# Mutating a nanobody against the flagellar protein FliT

The target is the flagellar protein FliT from Enterobacteriaceae: MTHDALRQQIESLLVAMSDSLDKQRWRRLPALHRRLMMLFAQYRDAAPSPDELADLKARLRDGFAQIIARRQARAGQLQARMEKHRQQQEGRLAYSMVNLVAEQTS

The starting binder is a nanobody (VHH) of 121 residues: EVQLVESGGRLVRTGGSLRLSCAASGDISNIVEVGWFRQAPGKEREVVAEIIVIVDETWHADFVKGRFTISRDNAKNTVYLQMNSLKPEDTAVYYCAAKTLSARGGQYDHWGQGTQVTVSS

The predicted pose of the binder on its target:
Amino acid sequence: MTHDALRQQIESLLVAMSDSLDKQRWRRLPALHRRLMMLFAQYRDAAPSPDELADLKARLRDGFAQIIARRQARAGQLQARMEKHRQQQEGRLAYSMVNLVAEQTS
Amino acid sequence: EVQLVESGGRLVRTGGSLRLSCAASGDISNIVEVGWFRQAPGKEREVVAEIIVIVDETWHADFVKGRFTISRDNAKNTVYLQMNSLKPEDTAVYYCAAKTLSARGGQYDHWGQGTQVTVSS
Repeated sequence: MTHDALRQQIESLLVAMSDSLDKQRWRRLPALHRRLMMLFAQYRDAAPSPDELADLKARLRDGFAQIIARRQARAGQLQARMEKHRQQQEGRLAYSMVNLVAEQTS
Repeated sequence: EVQLVESGGRLVRTGGSLRLSCAASGDISNIVEVGWFRQAPGKEREVVAEIIVIVDETWHADFVKGRFTISRDNAKNTVYLQMNSLKPEDTAVYYCAAKTLSARGGQYDHWGQGTQVTVSS
């Protein structure tokens, strides 16, 4: 497979990852990321020009930074929701409920 | 340019099965995702199922989970929707759509003309 064809498949995966985040389908991200990294290794092996390689690396860096930021924002929303719930239960010194508020993520 | 043609919609009885086909042609190497959507009269169009082409990762809306299955035949550039245990509520025009690398804002940018599915009591 040519490195141009590999580049196109890598771009497709970035779009699919962004779309999965838009639709809150987080469980798909590890498989998409794993496939992308495998294709990137093949892309490097196909000997692209230095400019082409640098361009793809920049595109991946930007794409992943956006994905990471969006995951962090979601995690923050969950924490804020848990904290608001805890405050509404003020007056219960049942700290045992606080123990559960920090329970995570699936 | 990508072109999509749906086929297979018809009248079936409650509890019946039907398979819809979406044939893709043109610049198909640009397709990232394919989805099935439906629109009943007086209702908003809704997503039924989606497939990420390069990895064959699928998604199904909760209201069809267990009954409908999206799949793809790479050799024929065709995406299918297998519809089992059909209910009158499944009556709608079904659309195939593609999201390409050229799409802005993550939108489906190519649509078929639709195929009518009618489920009788």

Residues are numbered sequentially along each chain, not by an antibody scheme. All structures and binding effects described here are computed, not measured.

The site on FliT is almost entirely helical. One stretch presents polar Q8, Q9, E11 and S12, then nonpolar L13, V15 and A16, then D19, S20 and K23. A loop carries R25, and further helix supplies R28, L32, R35 and L39.

The starting nanobody engages this surface with all three binding loops, or CDRs. In CDR1, S29 and N30 hydrogen-bond to FliT Q8, V32 rests on the first helical stretch, and E33 pairs with FliT K23. CDR2 contributes packing through I52, I54, V55 and W59, and salt bridges through E50. In CDR3, K99 pairs with FliT D19, while L101 lies against FliT Q8, E11 and S12.

Each step mutates the parent sequence, meaning the best design so far, and is judged against it.

## Step 1: I to V at position 54 and K to R at position 99

Relative to the parent sequence, I to V at position 54 with K to R at position 99 is predicted to disfavor complex formation. In the parent, binder I54 packs against FliT Q9 and L13, and binder K99 forms a salt bridge with FliT D19. The variant cannot be placed reliably on the target, and this step alone cannot say which mutation is responsible. Neither is kept.

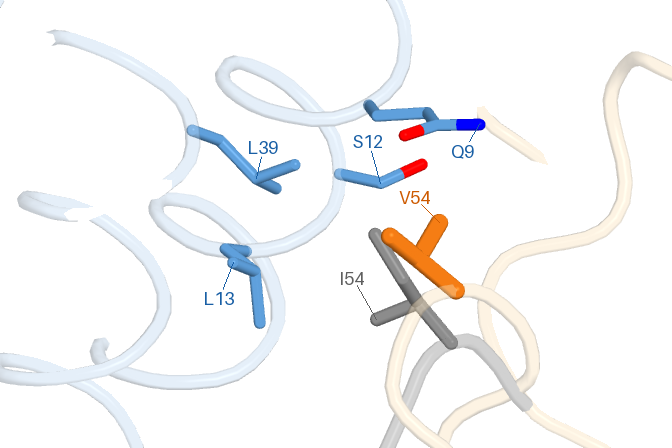
I to V at binder position 54, with the old side chain in gray, the new one in orange, and FliT Q9, S12, L13 and L39 in blue. These views use one predicted model apiece and draw its polar contacts as dashes; a bond that most other predictions lack is treated as absent in the text.

## Step 2: I to M at position 54

The prediction for I to M at position 54 is probably no real difference in affinity. Methionine keeps the packing against FliT Q9 and L13, as suits a flexible nonpolar side chain. A backbone hydrogen bond to FliT R35 appears, and binder E57 settles against FliT A31, but these additions bring no evident benefit. The parent sequence keeps I54.

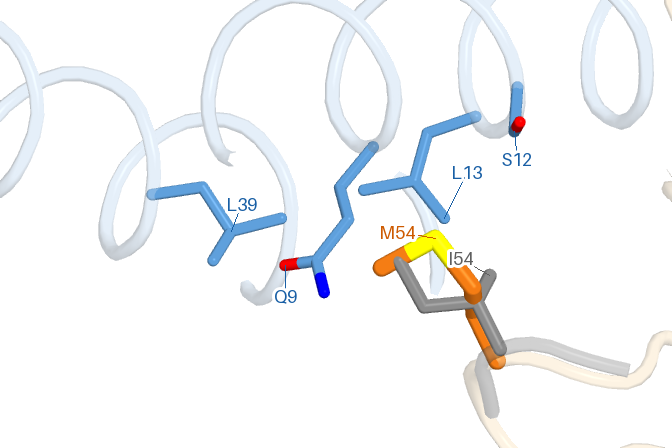
I to M at binder position 54, beside FliT Q9, S12, L13 and L39.

## Step 3: K to R at position 99

The computed verdict on K to R at position 99 is reduced binding. Binder K99 pairs with FliT D19 while lying close to the positive FliT K23; with arginine, no dependable binding arrangement emerges. The charge is conserved, so the bulkier guanidinium group may simply fit poorly here. This mutation could also account for step 1. K99 stays.

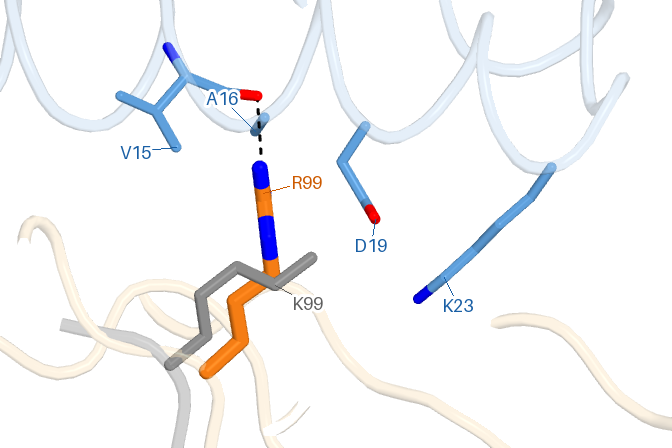
K to R at binder position 99, beside FliT V15, A16, D19 and K23.

## Step 4: E to Y at position 50 and K to N at position 99

Versus the parent sequence, the variant with E to Y at position 50 and K to N at position 99 is predicted to bind about equally well. It sits differently, however. The salt bridges from binder E50 to FliT K23 and R25 vanish, as does that from binder K99 to FliT D19. Y50 finds no consistent partner, and N99 only grazes FliT I68 and R71. Because the nanobody has moved, the tie does not show that these bridges are dispensable at the original site. Neither mutation is carried forward.

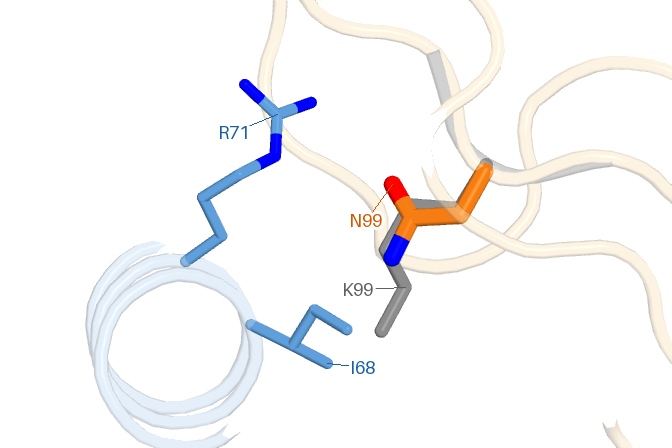
K to N at binder position 99 near FliT I68 and R71, with the old binder overlaid on the new pose.

## Step 5: E to D at position 57

The variant with E to D at position 57 looks, in the model, like a better binder than the parent sequence. Binder E57 only brushes FliT R28 and A31, whereas D57 forms a salt bridge with R28. Aspartate is one methylene shorter, which plausibly puts the same negative charge in a better place with less flexibility to lose. D57 joins the parent sequence.

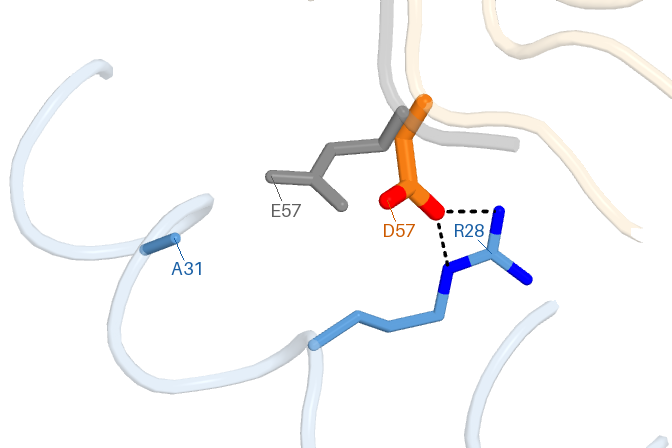
E to D at binder position 57, beside FliT R28 and A31.

## Step 6: V to S at position 55 and W to D at position 59

With V to S at position 55 and W to D at position 59, the modelled interaction loses much of its strength. In the parent, binder V55 lies against FliT L32 and R35, and binder W59 against FliT R25. The variant has no trustworthy pose. Small polar side chains probably cannot replace this nonpolar and aromatic surface, though the two effects cannot be separated. Both mutations are dropped.

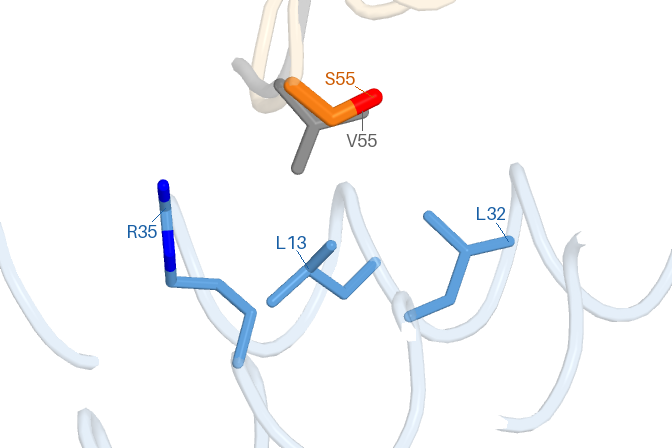
V to S at binder position 55 near FliT L13, L32 and R35, with the variant overlaid on the earlier pose.

## Step 7: E to P at position 50 and G to S at position 106

Relative to the parent sequence, E to P at position 50 with G to S at position 106 is expected to strongly disfavor complex formation. Binder E50 bridges FliT K23 and R25, while binder G106 has only marginal contact with FliT D19. No convincing complex results for the variant. Proline removes the charge and constrains the backbone, and serine might crowd CDR3, so either could contribute. The parent sequence stands.

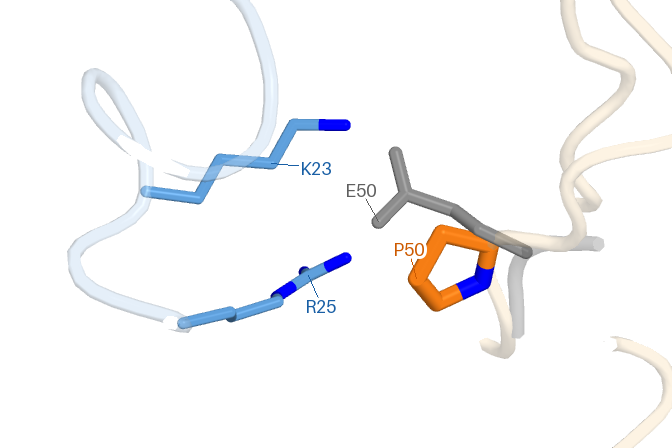
E to P at binder position 50 near FliT K23 and R25, with the variant overlaid on the earlier pose.

## Step 8: N to R at position 30

The prediction for N to R at position 30 is probably a gain in affinity. Binder N30 hydrogen-bonds to FliT Q8, whereas R30 hardly reaches that residue. The contacts therefore do not explain the improvement. R30 is carried forward alongside D57.

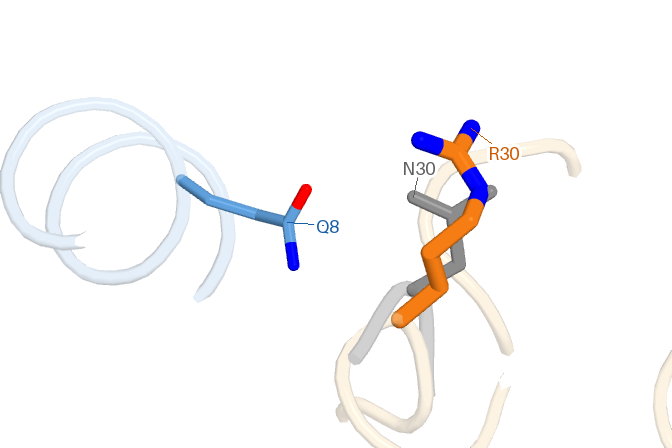
N to R at binder position 30, beside FliT Q8.

## Step 9: I to T at position 54

The computed verdict on I to T at position 54 is greatly reduced binding. In this parent, binder I54 packs against FliT Q9 and L13 and makes a backbone hydrogen bond to FliT R35. The threonine variant finds no well-defined position on the target. Its smaller, more polar side chain may give up packing without supplying anything in exchange. I54 is retained.

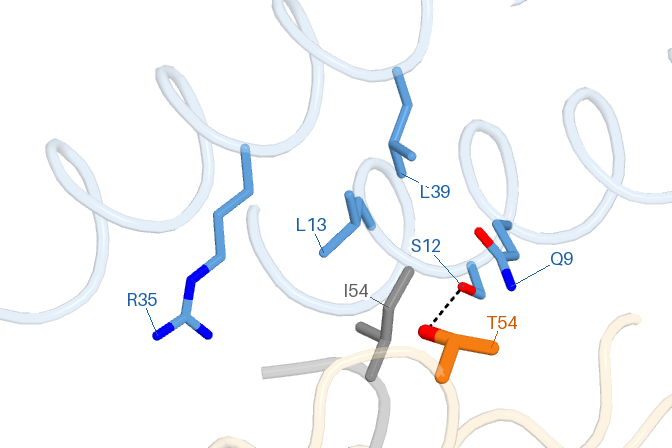
I to T at binder position 54, beside FliT Q9, S12, L13, R35 and L39.

## Step 10: R to Y at position 30 and E to R at position 33

Versus the parent sequence, the variant with R to Y at position 30 and E to R at position 33 is predicted to bind far worse. Binder R30 merely skims FliT Q8, while binder E33 pairs with FliT K23 close to the like-charged D19. The variant's placement is uncertain. Arginine at position 33 may be repelled by FliT K23, although the tyrosine could share the blame. Neither mutation is kept.

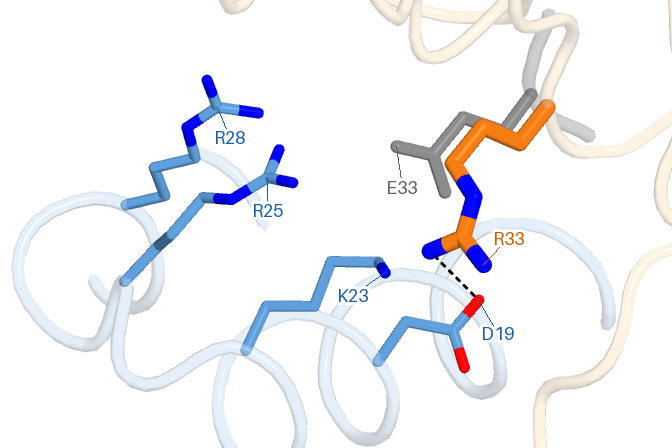
E to R at binder position 33, beside FliT D19, K23, R25 and R28.

## Step 11: E to I at position 33 and D to G at position 56

The variant with E to I at position 33 and D to G at position 56 looks, by computation, like a better binder than the parent sequence. Binder I33 gives up the salt bridge to FliT K23, but packs against FliT D19 without bringing a negative charge near it. Relief of that repulsion may outweigh the lost bridge. Position 56 has no lasting target contact before or after, though glycine could help CDR2 turn. The credit belongs to the pair, and both enter the parent sequence.

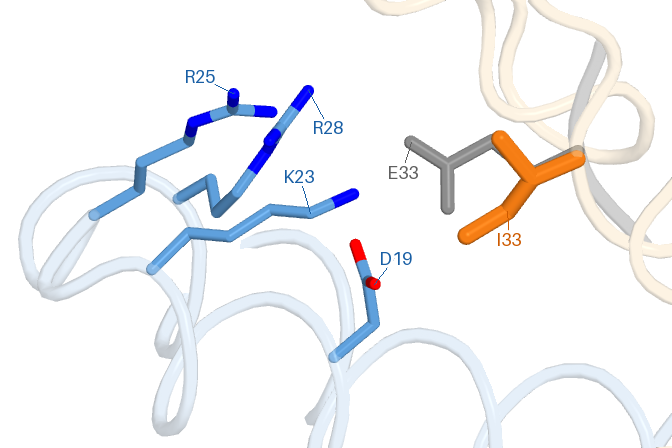
E to I at binder position 33, beside FliT D19, K23, R25 and R28.

## Step 12: I to V at position 54

With I to V at position 54, the modelled interaction keeps roughly the strength of the parent sequence. Valine is one carbon smaller but still meets FliT Q9 and L13. Elsewhere, binder S29 loses its backbone hydrogen bond to FliT Q8, and binder L101 leaves FliT S12, at no clear cost. This tolerance supports arginine as the cause of the loss in step 1, although the parent differs. I54 remains.

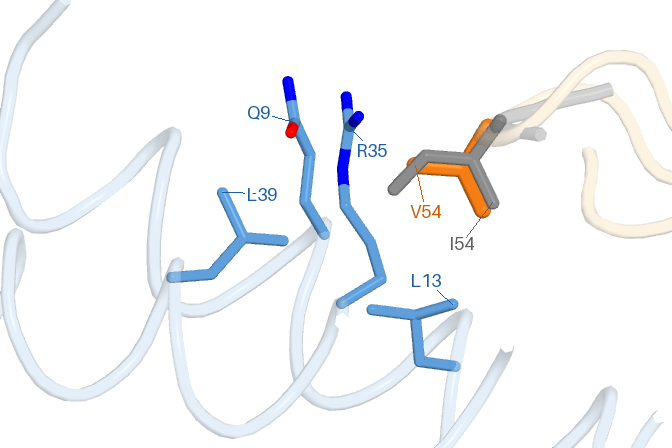
I to V at binder position 54, beside FliT Q9, L13, R35 and L39.

## Step 13: I to K at position 33 and I to P at position 54

Relative to the parent sequence, I to K at position 33 with I to P at position 54 is predicted to disfavor complex formation severely. The parent packs I33 against FliT D19 and I54 against FliT Q9 and L13; the variant yields no reliable complex. Lysine might pair with D19 but would also approach FliT K23, and proline may distort CDR2. The causes are unresolved, and both mutations are discarded.

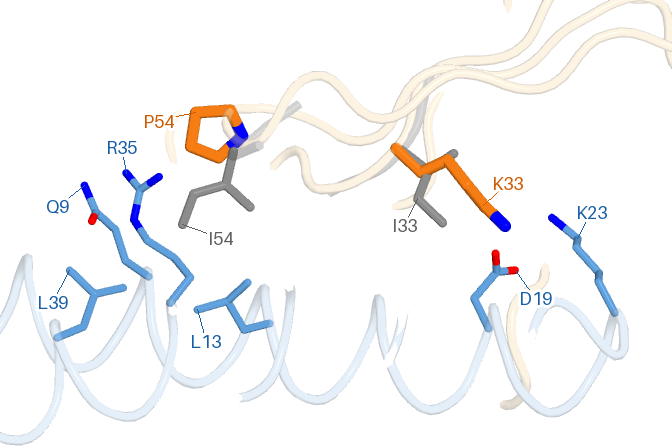
I to P at binder position 54 and I to K at position 33 near FliT Q9, L13, D19, K23, R35 and L39, with the variant overlaid on the earlier pose.

## Step 14: I to N at position 54

The prediction for I to N at position 54 is probably little change in affinity. The nanobody shifts, and N54 leaves FliT L13 but still packs against Q9, adding a backbone hydrogen bond to Q9 and a hydrogen bond to S12. Binder V55 takes up packing against FliT Q9 and L13. In exchange, binder S29 loses its hydrogen bonds to FliT Q8, binder V32 leaves FliT A16, and binder E50 nears the like-charged FliT D19. Gains and losses appear to cancel, and such compensation may be what threonine lacks. The parent sequence is unchanged.

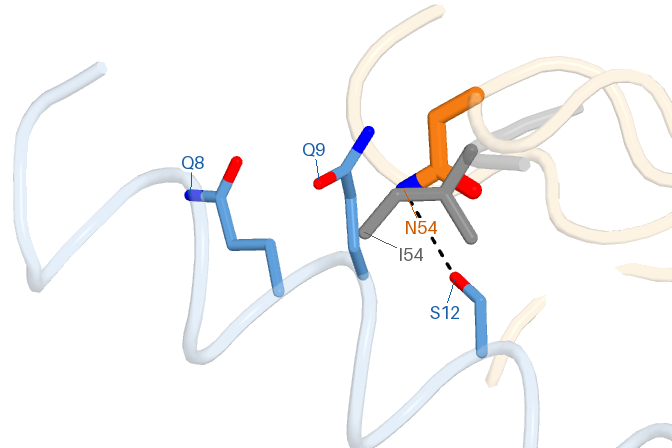
I to N at binder position 54 near FliT Q8, Q9 and S12, with the old binder overlaid on the new pose.

## Step 15: I to S at position 52

The computed verdict on I to S at position 52 is sharply reduced binding. In this parent, binder I52 rests against FliT A16 and R28, and with serine the pose becomes indeterminate. Serine is probably too short and polar to cover the alanine methyl group and the nonpolar stem of the arginine. I52 stays.

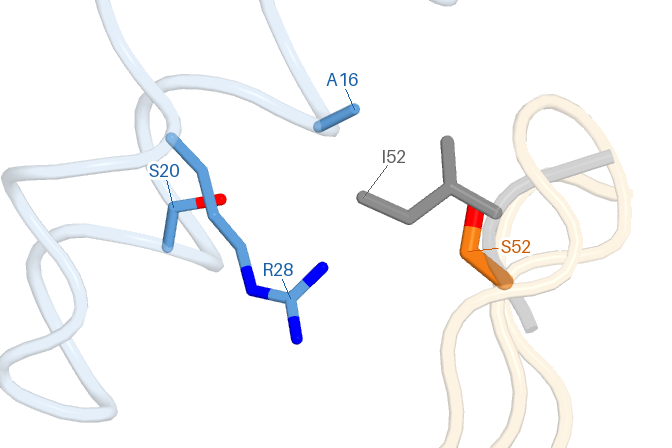
I to S at binder position 52, beside FliT A16, S20 and R28.

## Step 16: V to R at position 32

Versus the parent sequence, the variant with V to R at position 32 is expected to bind far worse. Binder V32 fits against FliT S12, V15 and A16, a compact and largely nonpolar patch. The arginine variant cannot be positioned with confidence, plausibly because a long, charged side chain has too little room there. V32 is retained.

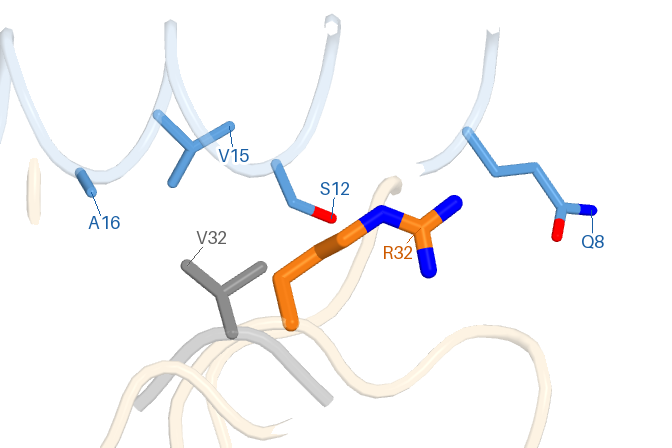
V to R at binder position 32, beside FliT Q8, S12, V15 and A16.

## The design carrying R30, I33, G56 and D57

The best design overall is the one from step 11: EVQLVESGGRLVRTGGSLRLSCAASGDISRIVIVGWFRQAPGKEREVVAEIIVIVGDTWHADFVKGRFTISRDNAKNTVYLQMNSLKPEDTAVYYCAAKTLSARGGQYDHWGQGTQVTVSS

It combines N to R at position 30, E to I at position 33, D to G at position 56 and E to D at position 57. It is predicted to bind far better than the starting nanobody, and its interface is modelled with confidence.

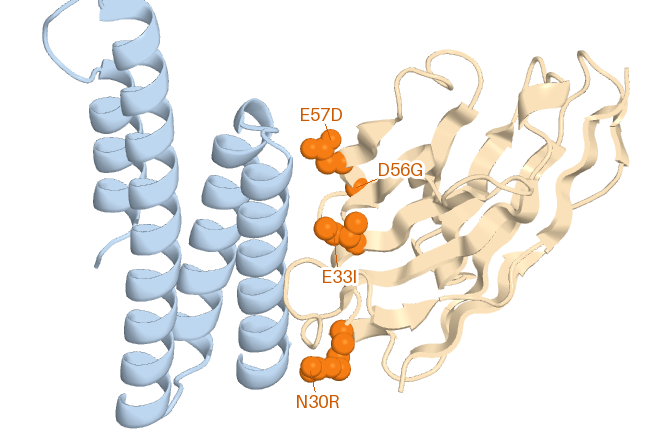
The whole final complex, with FliT in pale blue, the binder in pale orange, and side chains that differ from the start as orange spheres.

## What FliT wants from a binder

The predictions favor nonpolar packing along the helices. On the binder, this means a compact V32 against FliT S12, V15 and A16, and a larger I52 against FliT A16 and R28. Binder V55 and W59, tested only together, extend the packing to FliT L32, R35 and R25. Binder S29 and L101 hold the region around FliT Q8, though neither is varied. Position 54 accepts isoleucine, methionine or valine, and even asparagine with a shift in pose.

Around this core, the predictions favor well-placed opposite charges: binder E50 for FliT K23 and R25, the short D57 for FliT R28, and K99 for FliT D19. Between the opposing charges of FliT D19 and K23, an uncharged I33 is favored in combination with G56. R30 is also favored, for reasons the contacts do not reveal.

The single mutations to avoid are arginine at position 32 or 99, serine at 52 and threonine at 54. Positive charge at 33, proline at 50 or 54, and small polar residues at 55 and 59 also appear unfavorable, although that evidence comes only from paired mutations.